Designing an antibody against a Streptomyces protein

The target is a peptidoglycan binding-like domain-containing protein from Streptomyces.

Target sequence: MLTGGTLVAALVLAGAPALATPQHSAAQPVRAVTHGSVDVCNFTKSRPTLKLGSSGSAVRQAQCYLNHSLTGRDLAVDGQFGPVTQQATLRFQQCAGIGVDGVVAAQTWSFLVFWGNSTAFVC

Starting antibody Fv, numbered sequentially along each chain: VH: DVQLQESGPSLVKPSQTLSLTCSVTGDSITRNIVSWIRKFPGNRLEYMGFVLSEGSTFYNPSLKSRISITRDTSKNQYYLDLNSVTTEDTATYYCANRSKDYWGQGTLVTVSA VL: DIVLTQSPATLSVTPGNSVSLSCRASQSVSKYLHWYQQKSHESPRLLIKYASTLESGIPSRFSGSGSGTDFTLSINSVETEDFGMYFCQQRLNPTLTFGGGTKLEIK

Predicted starting complex, target first:
Amino acid sequence: MLTGGTLVAALVLAGAPALATPQHSAAQPVRAVTHGSVDVCNFTKSRPTLKLGSSGSAVRQAQCYLNHSLTGRDLAVDGQFGPVTQQATLRFQQCAGIGVDGVVAAQTWSFLVFWGNSTAFVC
Amino acid sequence: DVQLQESGPSLVKPSQTLSLTCSVTGDSITRNIVSWIRKFPGNRLEYMGFVLSEGSTFYNPSLKSRISITRDTSKNQYYLDLNSVTTEDTATYYCANRSKDYWGQGTLVTVSA
Amino acid sequence: DIVLTQSPATLSVTPGNSVSLSCRASQSVSKYLHWYQQKSHESPRLLIKYASTLESGIPSRFSGSGSGTDFTLSINSVETEDFGMYFCQQRLNPTLTFGGGTKLEIK
Repeated sequence: MLTGGTLVAALVLAGAPALATPQHSAAQPVRAVTHGSVDVCNFTKSRPTLKLGSSGSAVRQAQCYLNHSLTGRDLAVDGQFGPVTQQATLRFQQCAGIGVDGVVAAQTWSFLVFWGNSTAFVC
Repeated sequence: DVQLQESGPSLVKPSQTLSLTCSVTGDSITRNIVSWIRKFPGNRLEYMGFVLSEGSTFYNPSLKSRISITRDTSKNQYYLDLNSVTTEDTATYYCANRSKDYWGQGTLVTVSA
Repeated sequence: DIVLTQSPATLSVTPGNSVSLSCRASQSVSKYLHWYQQKSHESPRLLIKYASTLESGIPSRFSGSGSGTDFTLSINSVETEDFGMYFCQQRLNPTLTFGGGTKLEIK
């Protein structure tokens, strides 16, 4: 359950050695601790307000989170907040049930961090 | 337009699992994001978590080891399971649509021996 | 968790007078603060979203103000149907939290 091998420990049956999976099935445990100390996106820890026309590392960070949060989305992680990034932001906001304005401010950042590091998509 | 209704037992014994159903009716052009909220005696509200219609969840960390929120989209029903209950889990339980703030009537669950 | 502290715990008012209810957050929630009303034997009802935006169908005597950590719900000329509990709720992050509530009661 540590690294990629996914299924190494699934068989820690009665008396078995201890390093078994958390299962991620509907029947069993917790969403494994996939967030917290490890972030899948590592361009910057800065959280400025981003909107159409913004550029830089924080835009790359948001684009990375959007790609991890939305099915069928493959944004160029180019650090340019253009119309395609804005459209992805709007879709994310609607699916996450937060304010829909196409602007990445404090609320959208906190939900991007959560969903971007989730094992599931927001939509 | 959207209506929510909680159902389930009103009395649960300690150490058992509390299981509730939220039935959702009516049409909505927005996706359902169903939340569970509880109100303790003394009027304190606690947000328990939510489930998306496609099954993704968020759980309040204070409940994470005991809570499960699931759904059956064919029945438009959403479920709360809270394991290993104690008398401190006595509360009125609400389901709500997170996006539109439609709330069910609430159901009182008493945990008592 | 973001803690919301509401004051006063109880507010007694004669109908026709105006009141203000306070909500203070343990850290900035920007504008992502909503206000709910809950009357006896009813479900909560959304009054104000995003600190100051009146929800559709809510009387204009209700208004909200504030940003960051300090928020106010104002009721101009309280009516008898306004008595009940009032809760603030932050929606900045996925772990939503509520204030402890203010009970508005007849003086």

All structures and binding outcomes here are computed predictions, and none has been measured.

If light-chain Y32W goes into the binder, is the complex more or less stable?

Prediction: less stable, so the starting design remains the running best. Light-chain Tyr32, in CDR-L1, rests against target Gln107. Tryptophan keeps that contact and reaches target Gly99, but the binder shifts and heavy-chain Arg98 leaves target Phe111. The larger ring may disturb more than it adds.

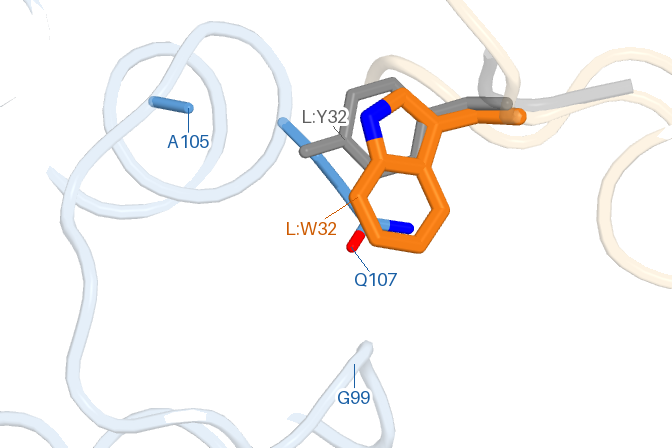
Light-chain Y32W, with the old side chain in gray, the new one in orange, and target Gly99, Ala105 and Gln107 in blue. Each close-up shows one of several predicted models, with close polar atoms joined by dashes; some don't hold up in repeat predictions, and the text doesn't count them.

Is there any binding benefit from heavy-chain I33F+F50I?

Prediction: yes, a large one, and both edits enter the running best. In CDR-H1, Ile33 only grazes target Cys95, Ala96 and Gly97, whereas phenylalanine settles against Cys95 and Gly97. Glycine leaves its backbone exposed, which may suit a flat ring. In CDR-H2, replacing Phe50 with isoleucine gives up a contact with target Trp115.

As the binder moves, heavy-chain Leu52 trades target Val122 for Ala96, and heavy-chain Glu54 meets target Cys123. Heavy-chain Arg98 leaves target Phe111 and hydrogen-bonds to the Ala96 backbone. Neither edit can be credited alone.

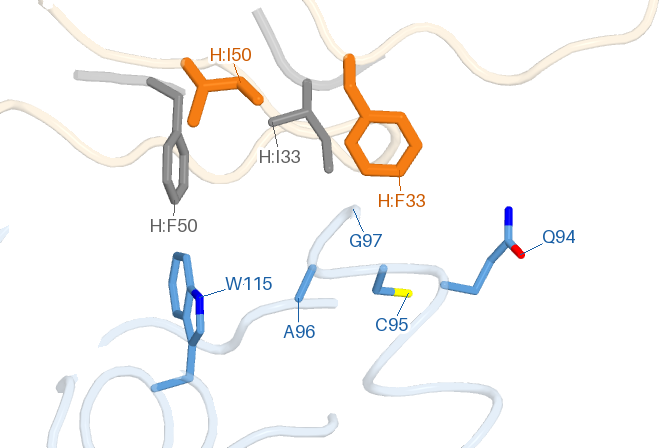
Heavy-chain I33F+F50I, with target Cys95, Ala96, Gly97 and Trp115.

Is the binder improved by heavy-chain F58Y + light-chain Y32F?

Prediction: it appears not; binding worsens greatly, and the pair is dropped. Heavy-chain Phe58, in CDR-H2, lies against target Phe114, and light-chain Tyr32 against target Gln107. The edits add a hydroxyl to the first ring and remove one from the second. The variant cannot be placed reliably on the target, so contacts cannot show which change matters.

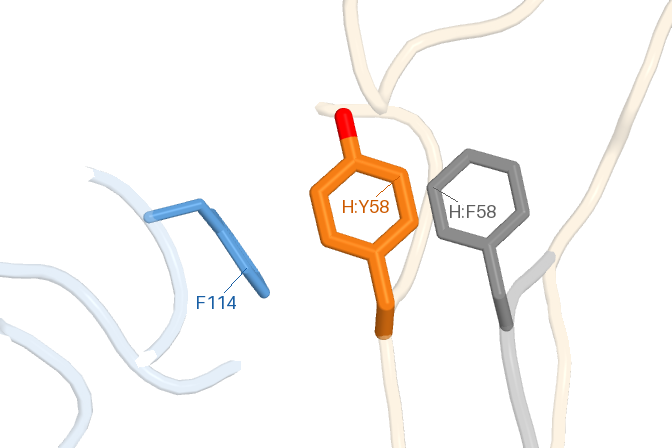
Heavy-chain F58Y, with target Phe114.

Would heavy-chain T57V make the complex more or less stable?

Prediction: less stable, so threonine stays. Thr57, in CDR-H2, only brushes target Trp115. Valine, similar in shape but without the hydroxyl, meets target Val30 in an altered pose, while light-chain Leu92 gains contact with target Gln107. These added contacts do not explain the decline.

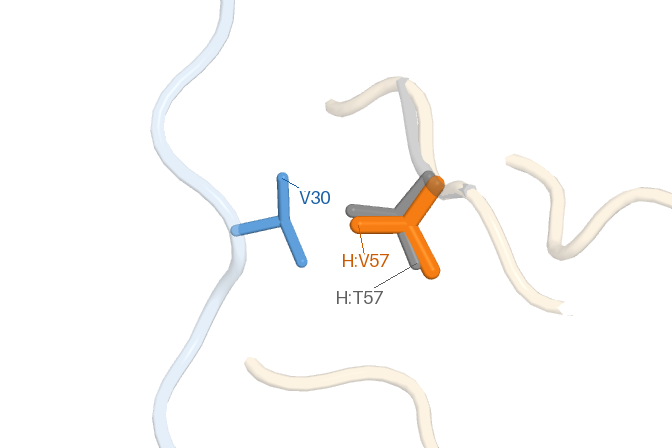
Heavy-chain T57V, with target Val30 and the old binder laid onto the new pose.

Does binding gain anything from heavy-chain S56A + light-chain S30D?

Prediction: yes, it benefits, and the pair joins the running best. Heavy-chain Ser56, in CDR-H2, touches target Trp115 and hydrogen-bonds to the backbone of target Phe121. Alanine loses that bond but sits against both Trp115 and Val122, a nonpolar patch that plausibly suits a methyl group.

In CDR-L1, light-chain Asp30 makes firmer contact with target Ala106 than serine does. The pose changes, and heavy-chain Phe33 leaves target Cys95. Either edit, or both, could account for the gain.

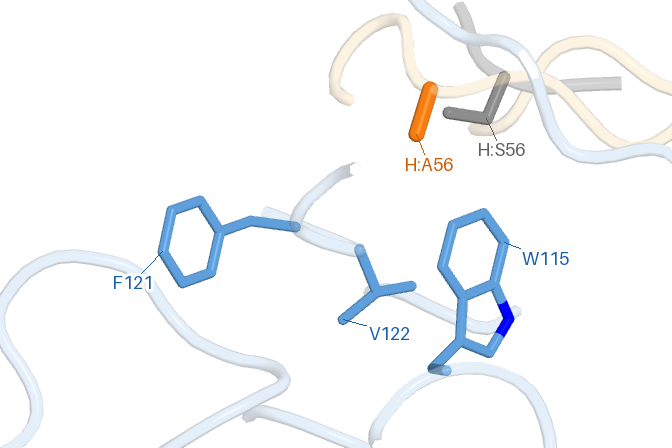
Heavy-chain S56A, with target Trp115, Phe121 and Val122.

Does heavy-chain F33I+A56S improve the binder?

Prediction: apparently not; binding weakens, and the running best keeps Phe33 and Ala56. This step restores two starting residues. Ile33 only skims target Gln94, Cys95 and Gly97, while Ser56 regains its bond to the target Phe121 backbone and loses Val122. The binder shifts, and heavy-chain Arg98 bonds to the target Gly97 backbone. The result suggests that close packing is worth more here than added hydrogen bonds.

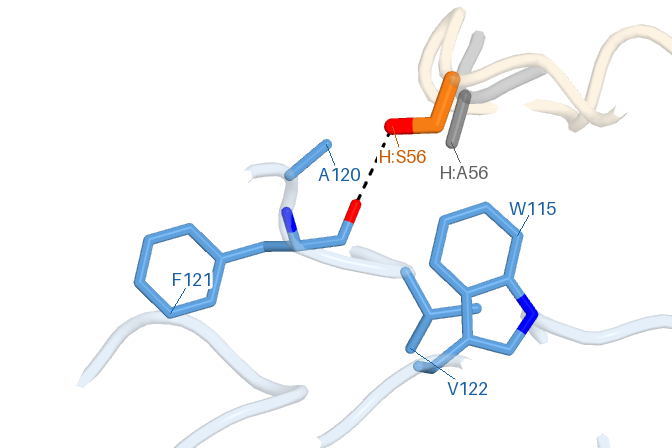
Heavy-chain A56S, with target Trp115, Phe121 and Val122.

With light-chain L92E+P94M, is the complex more or less stable?

Prediction: far less stable, and neither edit is kept. In CDR-L3, Leu92 lies against target Ala106 and Gln107, and its backbone hydrogen-bonds to target Ser110. Light-chain Pro94 sits against target Phe111 and Phe114. No dependable pose emerges for the variant. Glutamate may bring charge where a nonpolar side chain fits, and losing proline may loosen the loop.

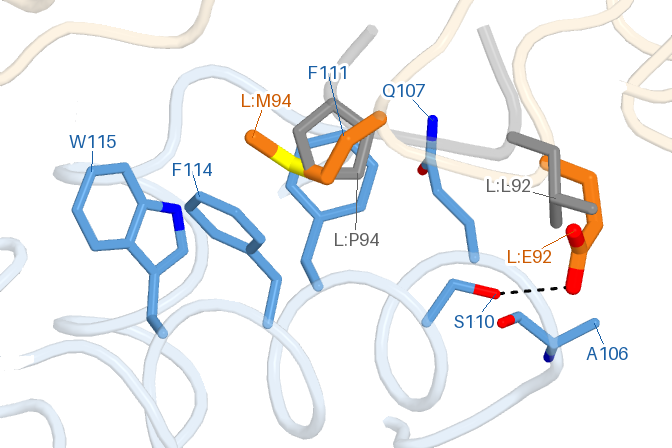
Light-chain L92E+P94M, with target Ala106, Gln107, Ser110, Phe111 and Phe114.

Is any binding benefit expected from heavy-chain T57Y?

Prediction: none; it is a liability and is set aside. Despite its size, tyrosine only brushes target Trp115, just as threonine does. The binder moves and heavy-chain Phe33 regains target Cys95, so the contacts offer no clear cause.

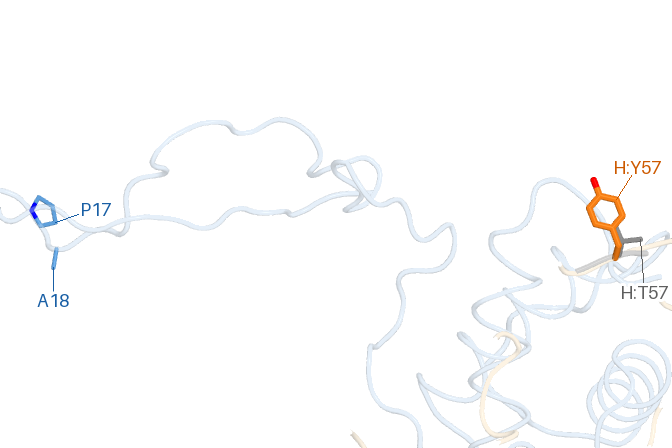
Heavy-chain T57Y, with target Pro17 and Ala18.

Is this a better binder with heavy-chain L52F+Y59R?

Prediction: it seems not; binding is much weaker, and the running best stands. Both positions are in CDR-H2. Phe52 touches target Ala96 and Trp115 as leucine does, and position 59 has no lasting target contact before or after. The pose shifts, however, and heavy-chain Ala56 loses target Val122. A bulkier ring could displace the loop, though the new arginine could also unsettle it.

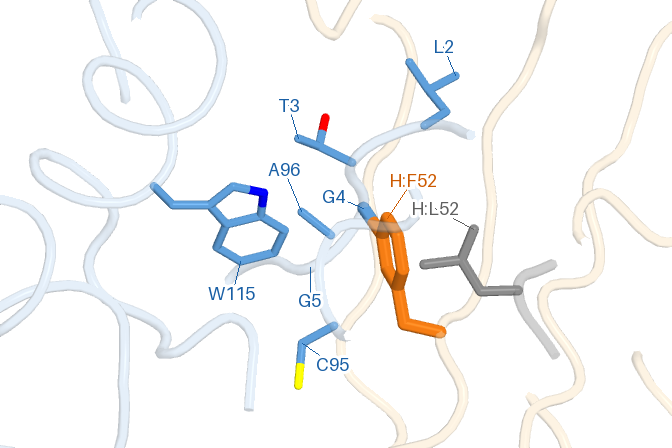
Heavy-chain L52F, with target residues including Cys95, Ala96 and Trp115.

If heavy-chain R98F goes in, does the complex become more or less stable?

Prediction: more stable, making this the running best. Arg98, in CDR-H3, hydrogen-bonds to the backbone of target Ala96. Phenylalanine gives up that bond and, in the adjusted pose, has no consistent contact with the target. The contacts do not explain the gain, although removing a charge that is costly to shield from water is one possibility.

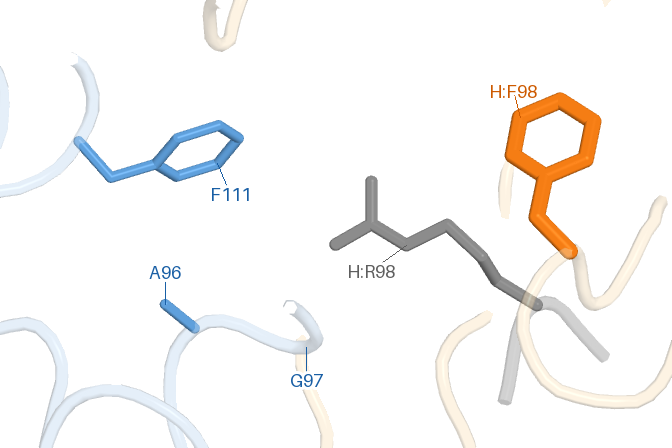
Heavy-chain R98F, with target Ala96, Gly97 and Phe111.

Does heavy-chain T57D + light-chain D30N bring any binding benefit?

Prediction: no, the pair does harm and is discarded. Heavy-chain Asp57 grazes target Trp115 as threonine does, and light-chain Asn30 keeps aspartate's contact with target Ala106. One loop gains a negative charge and another loses one, but the unchanged contacts leave the cause open.

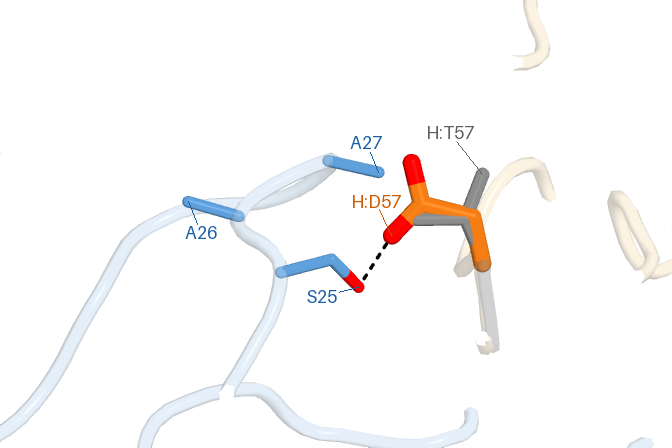
Heavy-chain T57D, with target Ser25, Ala26 and Ala27 and the old binder laid onto the new pose.

Is the binder improved by heavy-chain E54A + light-chain Y50F?

Prediction: it appears not; binding is about the same, so the running best is unchanged. In CDR-H2, heavy-chain Ala54 touches target Cys123 as glutamate does, suggesting that this contact needs neither length nor charge. Light-chain position 50, in CDR-L2, has no regular target contact with or without its hydroxyl.

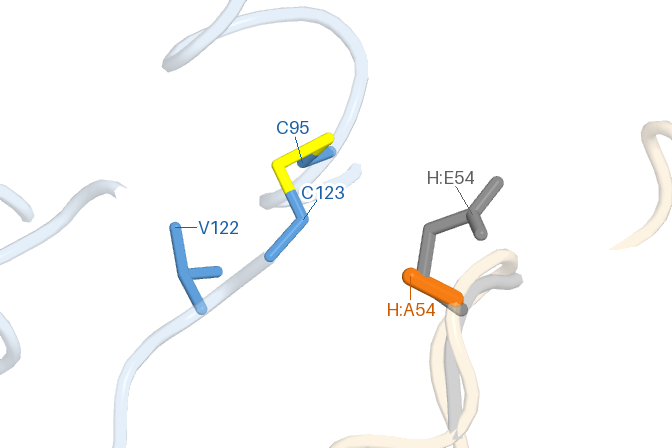
Heavy-chain E54A, with target Cys95, Val122 and Cys123.

Would the complex be more or less stable with heavy-chain T57I + light-chain P94N?

Prediction: much less stable, and both edits are left behind. Heavy-chain Thr57 has only a glancing contact with target Trp115, while light-chain Pro94 fits against target Phe111 and Phe114. The variant's position on the target is uncertain. Polar asparagine may be a poor partner for those aromatic rings, but isoleucine may contribute too, since valine and tyrosine at heavy-chain 57 each fare worse alone.

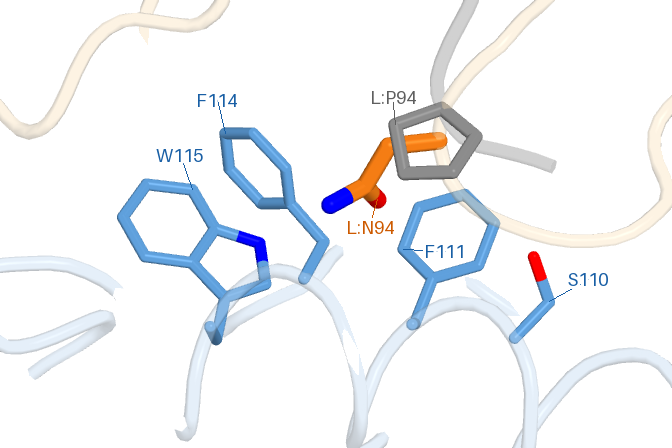
Light-chain P94N, laid onto the earlier design's pose, with target Ser110, Phe111, Phe114 and Trp115.

Is there a binding benefit in light-chain Y32M+P94Y?

Prediction: none; the pair is a serious liability and is not adopted. Tyr32 spans target Ala106 and Gln107 in the running best, and methionine keeps only Gln107. Tyrosine at position 94 retains target Phe114 but loses Phe111 as the binder shifts. Proline's compact shape may matter more than an aromatic match, though this step cannot separate the two losses.

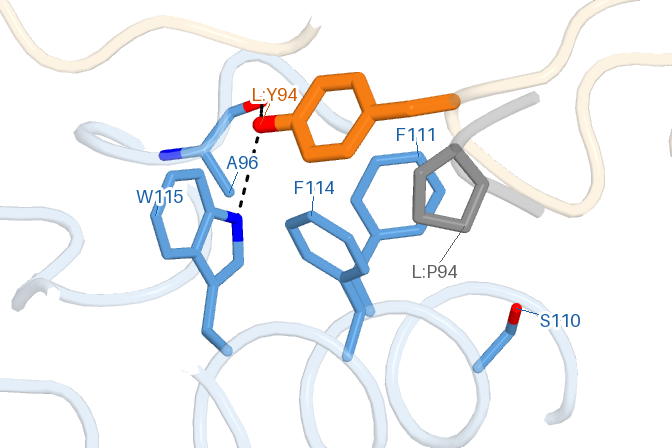
Light-chain P94Y, with target Ser110, Phe111, Phe114 and Trp115.

Does heavy-chain L52I + light-chain L92P make a better binder?

Prediction: apparently not; binding falls sharply, and both leucines stay. Heavy-chain Leu52 bridges target Ala96 and Trp115, while light-chain Leu92 covers target Ala106 and Gln107 and bonds through its backbone to Ser110. With no trustworthy pose for the variant, the reasons are tentative. Isoleucine branches closer to the backbone and may fit differently, and proline could bend CDR-L3 away from its hydrogen bond.

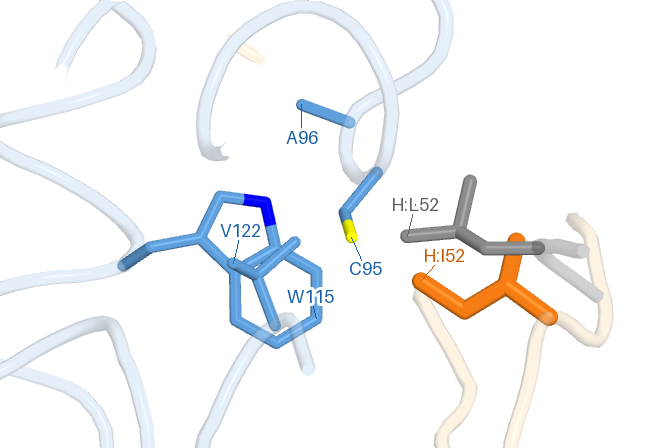
Heavy-chain L52I, laid onto the earlier design's pose, with target Ala96, Trp115 and Val122.

If the binder takes heavy-chain F33H, is the complex more or less stable?

Prediction: about equally stable, so phenylalanine is retained. Phe33 rests on target Gly97. Histidine keeps that contact, adds target Cys95 and hydrogen-bonds to the target Gln94 backbone. Either flat ring seems to serve, and the new bond may only repay the cost of taking a polar group out of water.

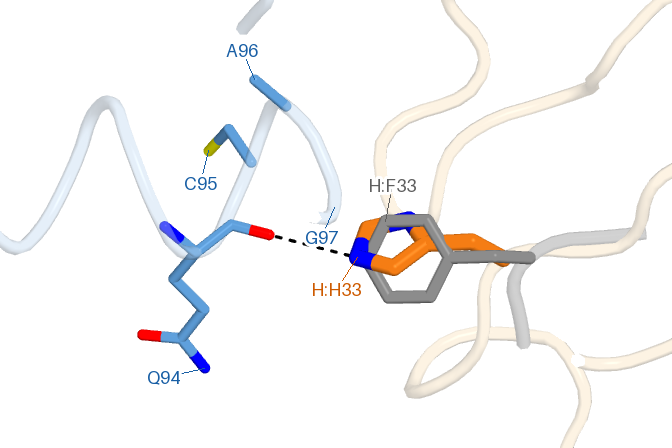
Heavy-chain F33H, with target Gln94, Cys95, Ala96 and Gly97.

The best design overall carries heavy-chain I33F+F50I+S56A+R98F and light-chain S30D. It is predicted to bind far better than the start, and its interface is modelled with confidence.

Final sequence: VH: DVQLQESGPSLVKPSQTLSLTCSVTGDSITRNFVSWIRKFPGNRLEYMGIVLSEGATFYNPSLKSRISITRDTSKNQYYLDLNSVTTEDTATYYCANFSKDYWGQGTLVTVSA VL: DIVLTQSPATLSVTPGNSVSLSCRASQSVDKYLHWYQQKSHESPRLLIKYASTLESGIPSRFSGSGSGTDFTLSINSVETEDFGMYFCQQRLNPTLTFGGGTKLEIK

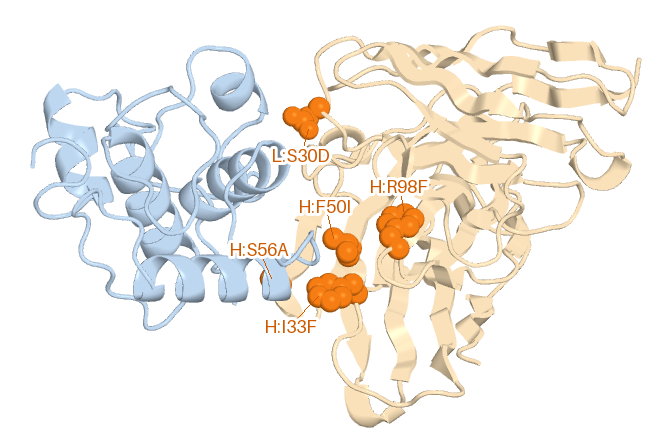
The whole final complex, with the target in pale blue, the binder in pale orange and the side chains that differ from the start as orange spheres.

The predictions favor a binder that fits closely, mostly through nonpolar contacts, against the target's helices and the nearby Val122 and Cys123. On the heavy chain, they favor a flat ring at 33 over target Gly97, leucine at 52 against target Ala96 and Trp115, a small alanine at 56 against target Trp115 and Val122, and phenylalanine at 58 against target Phe114. Heavy-chain 98 does better with phenylalanine than arginine, while 54 appears to accept glutamate or alanine.

On the light chain, they favor Asp30, Tyr32 and Leu92 around target Ala106 and Gln107, and compact Pro94 against target Phe111 and Phe114. They also favor a CDR-L3 shape that lets the backbones of light-chain Arg91 and Leu92 bond to target Gln107 and Ser110, respectively.

The predictions argue against tryptophan at light-chain 32 and against replacing heavy-chain Thr57, slight as its contact is. Every step that alters heavy-chain Leu52 or Phe58, or light-chain Leu92 or Pro94, is predicted to bind far worse. Those edits all come in pairs, so their individual costs are unknown, but the cautious choice is to leave these residues in place.